Reading the edits to a minibinder against a streptococcal DUF4947 protein

The target is a DUF4947 domain-containing protein from Streptococcus.

Target sequence: MGCSSDGLPEDANHAKKDKIYATGDAKVYYQSYESGGFEAQIPEFKGYTQEKVKSIFGEPEKVSTDLASEYEAFQNKELENLKRLVQEQKINTEQARAFLAGVVDISQASRLQNTYTIYSYKNEQISIIFSQEGELLYVTPDPDYLYFK

Starting binder sequence: MTKEEKDRFAQRALAFVKLDPGLLSKEPDENGIYRYGMKEGDYTAYVYYDPKTDSYPTKVEKN

This is the structural model for those sequences.
């Protein structure tokens, strides 16, 4: 079976090769002390490797492997990418929060000697991040690069 | 919660405020400082904004 019950491909091997397809029914509720709360869906990437990503988008314009020394700049840059996508109405604020949480988690983990590989596309408007083991962890949620319902 | 978990929690709260400054309190405190708090389990991460210095100190407290 190549699709899940929600019609999304089961994994990268069953997905179209035009973008990355993320799933995620897991949700996190962030309770605000003074302004209520909000909910964020957590994206999940199944079976995407560095080679599959390159087969979809071609060679990255830049590859970065020293996130530990550049994590603040990276986090700020990706925050601006997410803000731009919201302003352009390509994602909503809830989606931006979910992806920003992922960016923060990766950036903070890199300070503890965790190694990541970052592929950059579209003049650094797109970041695709892999773990040391080569697992896909993050994709900037631009609709040309990521489908995430 | 370990120190690393608290740091990550505080940085998440800070990032949310930077994405959406509307999360900050409508009124500042007596020192002109705005605040946002985010709860996770028994802990609260606070993000403060001081417009005089354009700074965002944070802390995490157990409830």

All structures and outcomes here are computed predictions, and none has been checked by experiment.

How would you characterise the impact of R8L with L19K on the bound state? Prediction: it is greatly destabilised, and the mutant has no reliable docked position. In the starting binder's first helix, Arg8 lies against the target's Asp105 and Gln108, while Leu19 nestles among its Leu79, Lys83, Ala96, Arg97 and Leu100. Lysine would bring a positive charge into greasy, already basic surroundings, though either edit could be responsible. The starting design remains the parent sequence, the best so far and the basis for the next mutant.

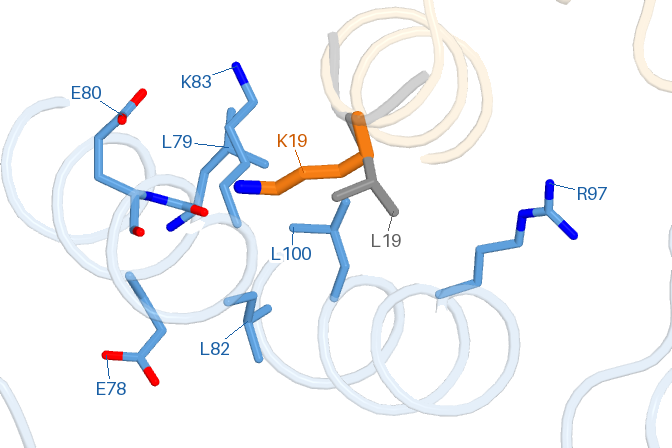
L19K laid onto the parent's pose near the target's Leu79, Lys83, Arg97 and Leu100, with the old side chain gray, the new one orange and target residues blue. The close-ups each come from a single predicted structure, whose polar contacts are dashed; the description keeps to bonds found in a majority of the models.

Does the G37E and K39F mutant improve binding to the target? Prediction: yes, an improvement. Both positions lie on the binder's first strand. Gly37 offers only a backbone hydrogen bond to target Tyr33, whereas glutamate bonds to Ser32 and the backbone of Tyr33 and Glu34, despite Glu34's like charge. Phe39 keeps lysine's backbone bond to target Gln31 and its packing on Gln31 and Tyr33, and adds Ser32. The pair probably grips this loop more fully, and both edits enter the parent sequence.

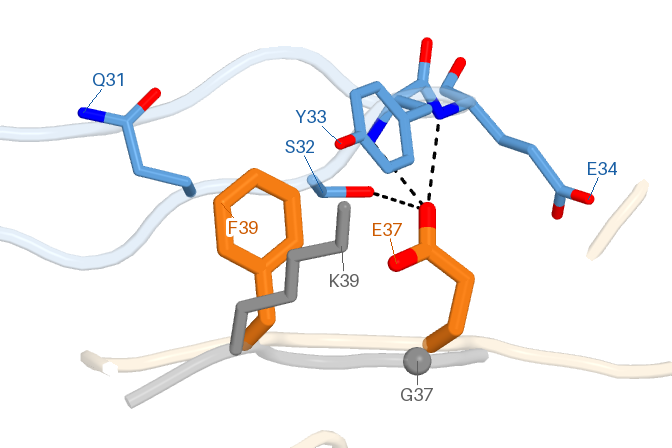
G37E and K39F beside target residues Gln31 to Glu34.

What is the binding consequence of E4D with F39I? Prediction: decline. Binder Glu4 only grazes target Leu112, and the shorter aspartate makes no lasting contact. Ile39 keeps the same partners as phenylalanine, while binder Arg8 loses a salt bridge to target Asp105. These changes do not single out a cause, and the parent sequence stands.

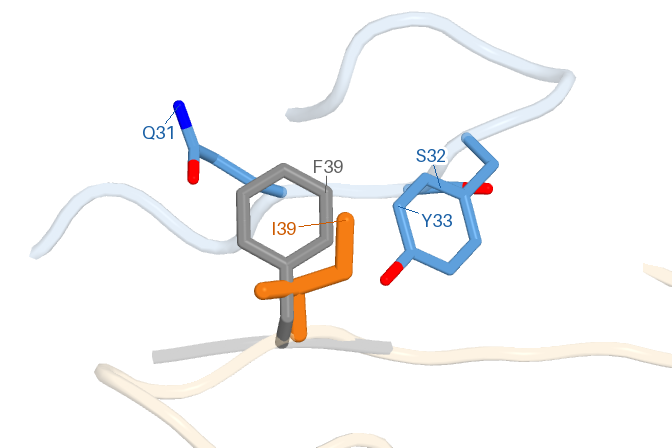
F39I beside the target's Gln31, Ser32 and Tyr33.

What does L19A alone do to the bound state? Prediction: it is severely destabilised, with no dependable binding position. Alanine's methyl group cannot fill the space leucine occupies among the target's Leu79, Ala96, Arg97 and Leu100. This suggests that binder Leu19 is a hydrophobic anchor, and it stays.

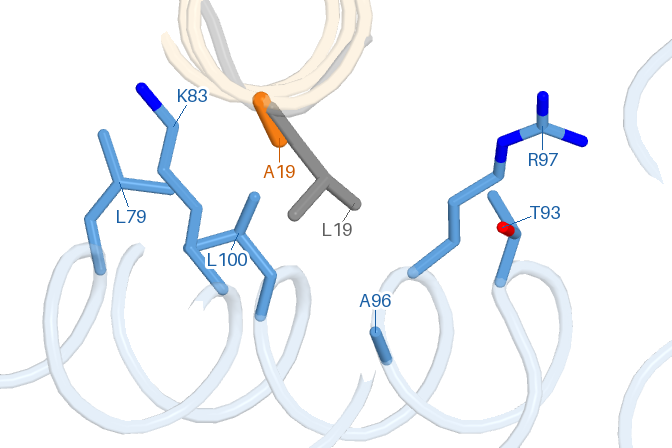
L19A laid onto the parent's pose among the target's Leu79, Lys83, Ala96, Arg97 and Leu100.

Does the E4Y mutant represent an improvement in binding? Prediction: yes, it binds better. Where glutamate merely brushes target Leu112, tyrosine packs against Leu112 and Gln108 and hydrogen-bonds to the backbone of Ala109. A large ring seems to suit this helical surface, even though binder Arg8 again loses its salt bridge. Tyr4 joins the parent sequence.

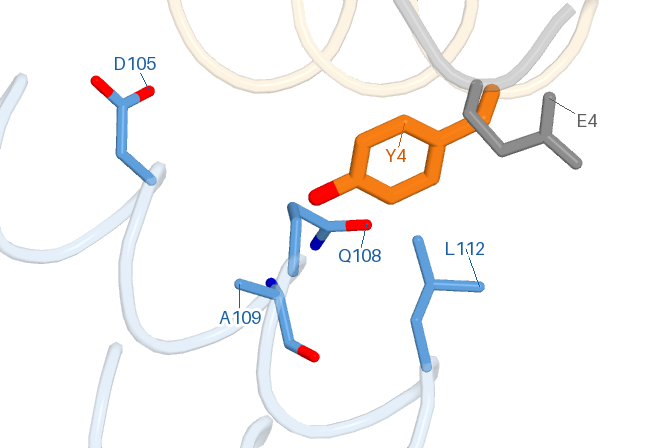
E4Y near the target's Gln108, Ala109 and Leu112.

Which word describes the binding consequence of D7N with D20E? Prediction: improvement. Binder Asp7 has no stable partner, but neutral asparagine hydrogen-bonds to target Gln108. In the loop after the binder's helix, Glu20 retains aspartate's contact with target Thr93 and salt bridge to Arg97, and its longer chain also packs along Arg97. Either may help, and both are carried forward.

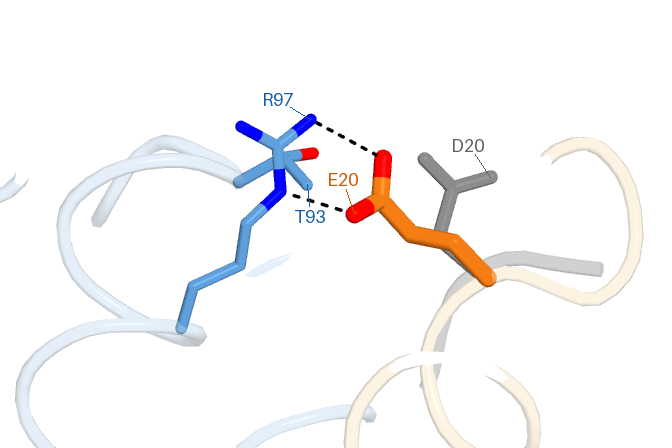
D20E beside the target's Thr93 and Arg97.

How does the bound state respond to L19A with R35Y? Prediction: it is destabilised. Binder Ala19 still touches target Leu79 but loses Ala96, Arg97 and Leu100. On the binder's strand, Tyr35 trades arginine's salt bridge to target Glu34 for a hydrogen bond and packing. The emptied pocket is a likely cause, given the earlier L19A mutant, although this time the binder stays docked. Neither edit is kept.

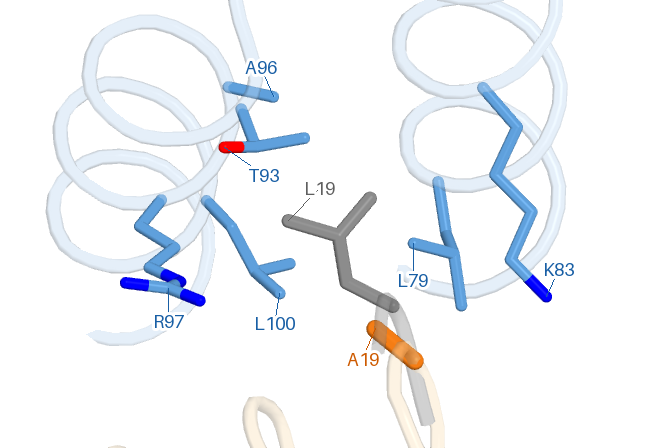
L19A among the target's Leu79, Ala96, Arg97 and Leu100.

Is the K18D and E20W mutant an improvement in binding? Prediction: no, a large regression. The backbone hydrogen bond from binder Lys18 to target Lys83 disappears, and aspartate only skims Leu79 and Lys83. Trp20 finds no consistent partner, giving up Thr93 and the salt bridge to Arg97. Losing that charge pair plausibly contributes, but the edits are not separated. The parent sequence is unchanged.

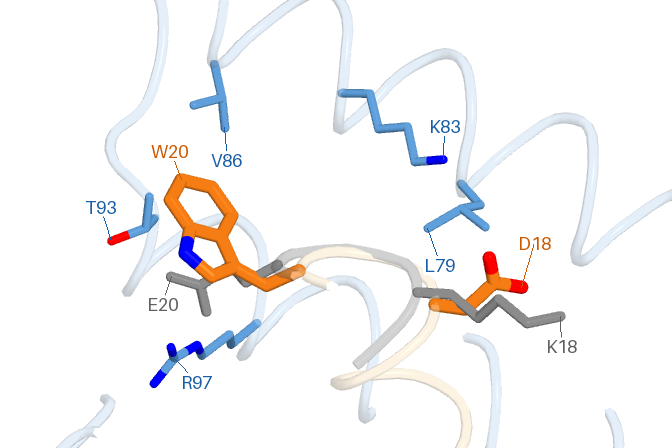
K18D and E20W near the target's Leu79, Lys83, Thr93 and Arg97.

Briefly, what is the binding consequence of F16L with K18M? Prediction: steep decline. Binder Phe16 spans the target's strand residues Tyr30 and Phe38 and its helix residues Arg97 and Ala101, while leucine reaches only Arg97. Met18 preserves the backbone bond to Lys83, so the missing aromatic ring is the likelier explanation. Both edits are discarded.

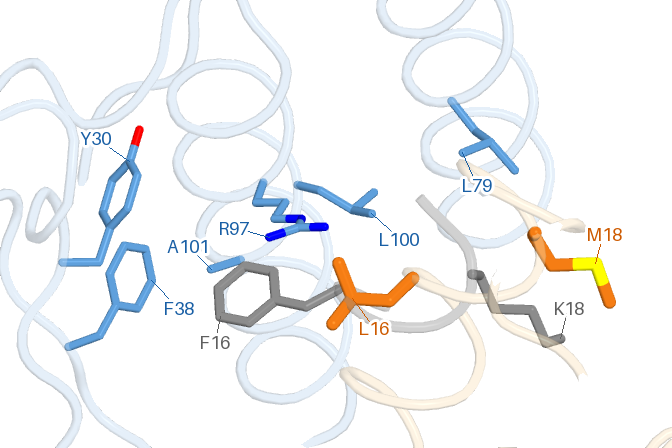
F16L and K18M with the target's Tyr30, Phe38, Leu79, Arg97 and Ala101.

How would you characterise the impact of A15H on the bound state? Prediction: it is essentially unaltered. Alanine in the binder's helix touches target Leu100, and histidine adds Gln75 and Val104, while binder Arg8 slips off Gln108. There appears to be room here, but filling it with histidine brings no net gain. Ala15 stays.

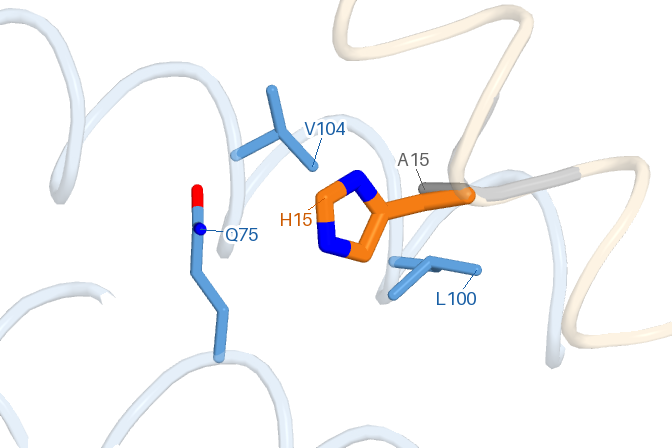
A15H beside the target's Gln75, Leu100 and Val104.

Does the Y4F mutant improve binding? Prediction: no, it is about the same. Phenylalanine loses the hydrogen bond to target Ala109 but still packs against Gln108 and Leu112. The ring, more than the hydroxyl, therefore seems to supply tyrosine's benefit. The parent sequence keeps Tyr4.

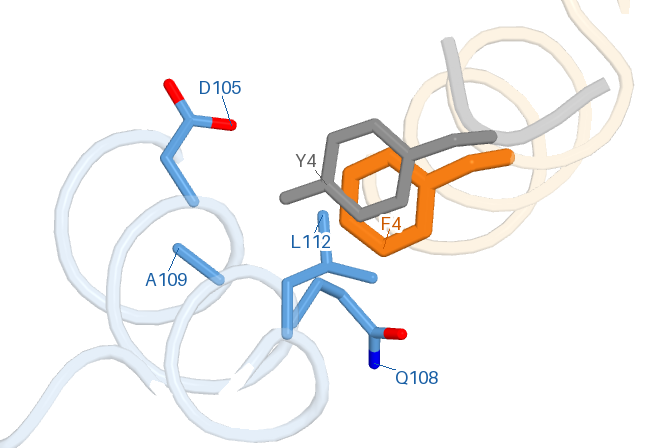
Y4F near the target's Gln108, Ala109 and Leu112.

In brief, what follows for binding from N7F with M38N? Prediction: sharp decline, with no trustworthy bound arrangement. Phenylalanine's side chain cannot reproduce the hydrogen bond from binder Asn7 to target Gln108. Short, polar asparagine is also a poor substitute for binder Met38 against the ring of target Tyr30. Either loss could matter, and neither edit is adopted.

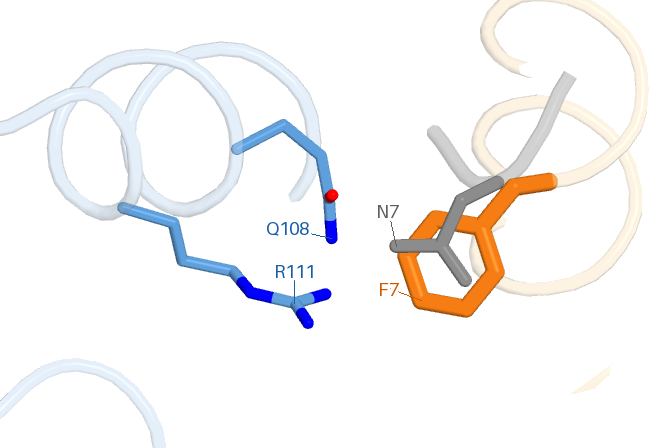
N7F near the target's Gln108 and Arg111.

What impact do E20D and E37D together have on the bound state? Prediction: it is largely unaltered. Binder Asp20 loses the packing on target Thr93 and Arg97 but holds the salt bridge. Asp37 maintains glutamate's hydrogen bonds to the target loop and packs on Ser32 and Tyr33. The acidic group seems to count for more than chain length. The parent sequence retains both glutamates.

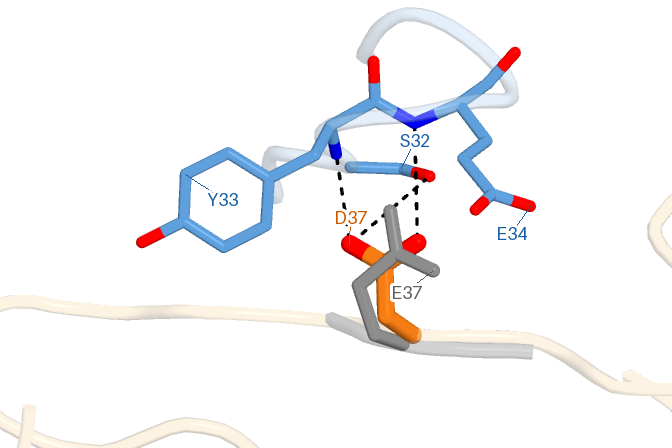
E37D beside the target's Ser32, Tyr33 and Glu34.

Does the R8E mutant bind the target better? Prediction: no, a major regression. Like arginine, glutamate rests against target Asp105 and Gln108, but it puts a negative charge next to Asp105. With the packing partners unchanged, repulsion is the natural inference. The binder keeps Arg8.

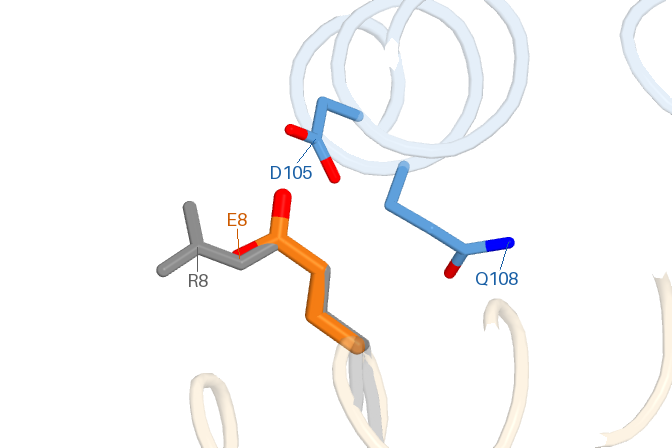
R8E beside the target's Asp105 and Gln108.

What is the binding consequence of F39L? Prediction: negligible. Leucine gives up contact with target Ser32 but retains the backbone bond to Gln31 and the packing on Gln31 and Tyr33. An aromatic ring appears unnecessary at this strand position, though Phe39 remains in the parent sequence.

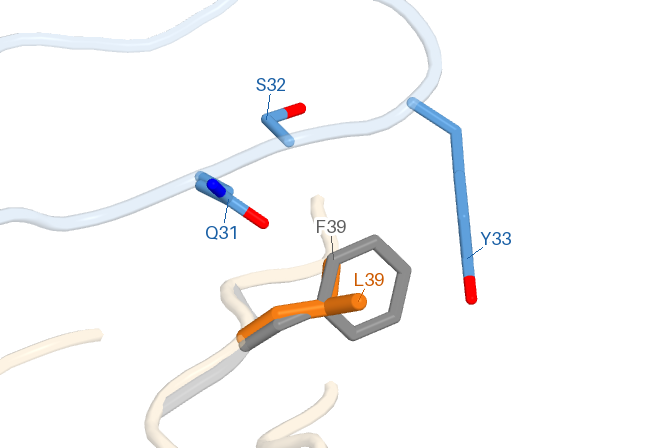
F39L beside the target's Gln31, Ser32 and Tyr33.

How would you characterise the impact of R8N with E37K on the bound state? Prediction: it is destabilised. Binder Asn8 hydrogen-bonds to target Asp105 and touches Gln108, but lacks arginine's charge. Lys37 keeps a backbone bond to target Ser32 and packs on Tyr33, yet loses the side-chain hydrogen bonds to the loop. Removing the like charge near Glu34 does not rescue the pair, and neither edit is retained.

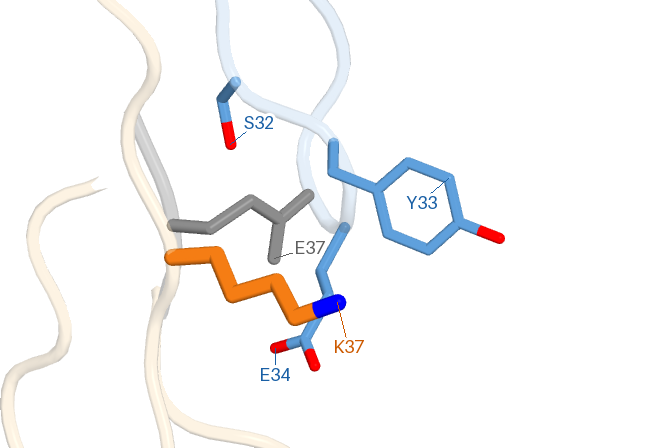
E37K beside the target's Ser32, Tyr33 and Glu34.

The best design overall carries E4Y, D7N, D20E, G37E and K39F. It is predicted to bind far better than the starting design, through a confidently modelled interface.

Final binder sequence: MTKYEKNRFAQRALAFVKLEPGLLSKEPDENGIYRYEMFEGDYTAYVYYDPKTDSYPTKVEKN

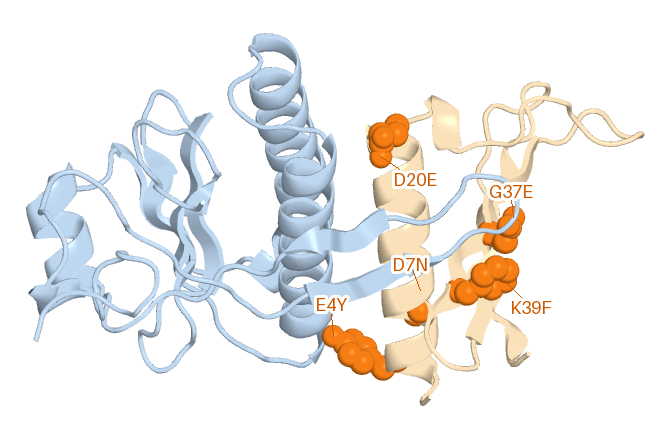
The whole final complex, with the target pale blue, the binder pale orange and side chains that differ from the start as orange spheres.

The predictions favor a binder with a hydrophobic centre: leucine at 19 against the target's Leu79, Ala96 and Leu100, and probably an aromatic ring at 16 against its Tyr30 and Phe38. Along the binder's helix, they favor a ring at 4 over target Leu112, and arginines at 8 and 12 facing target Asp105, although position 12 is never varied. Asparagine at 7 and an acid at 20 appear to suit target Gln108 and Arg97, respectively.

On the binder's strand, the predictions favor an acid at 37 to hydrogen-bond with the target's Ser32 to Glu34 loop, methionine at 38 against its Tyr30, and phenylalanine or leucine at 39 beside its Gln31 and Tyr33, with the backbone bond to Gln31 intact. They argue most clearly against shrinking Leu19 or placing an acid at 8. On the weaker evidence of paired edits, they also discourage shrinking Phe16, making 38 polar, or giving up the acids at 20 and 37.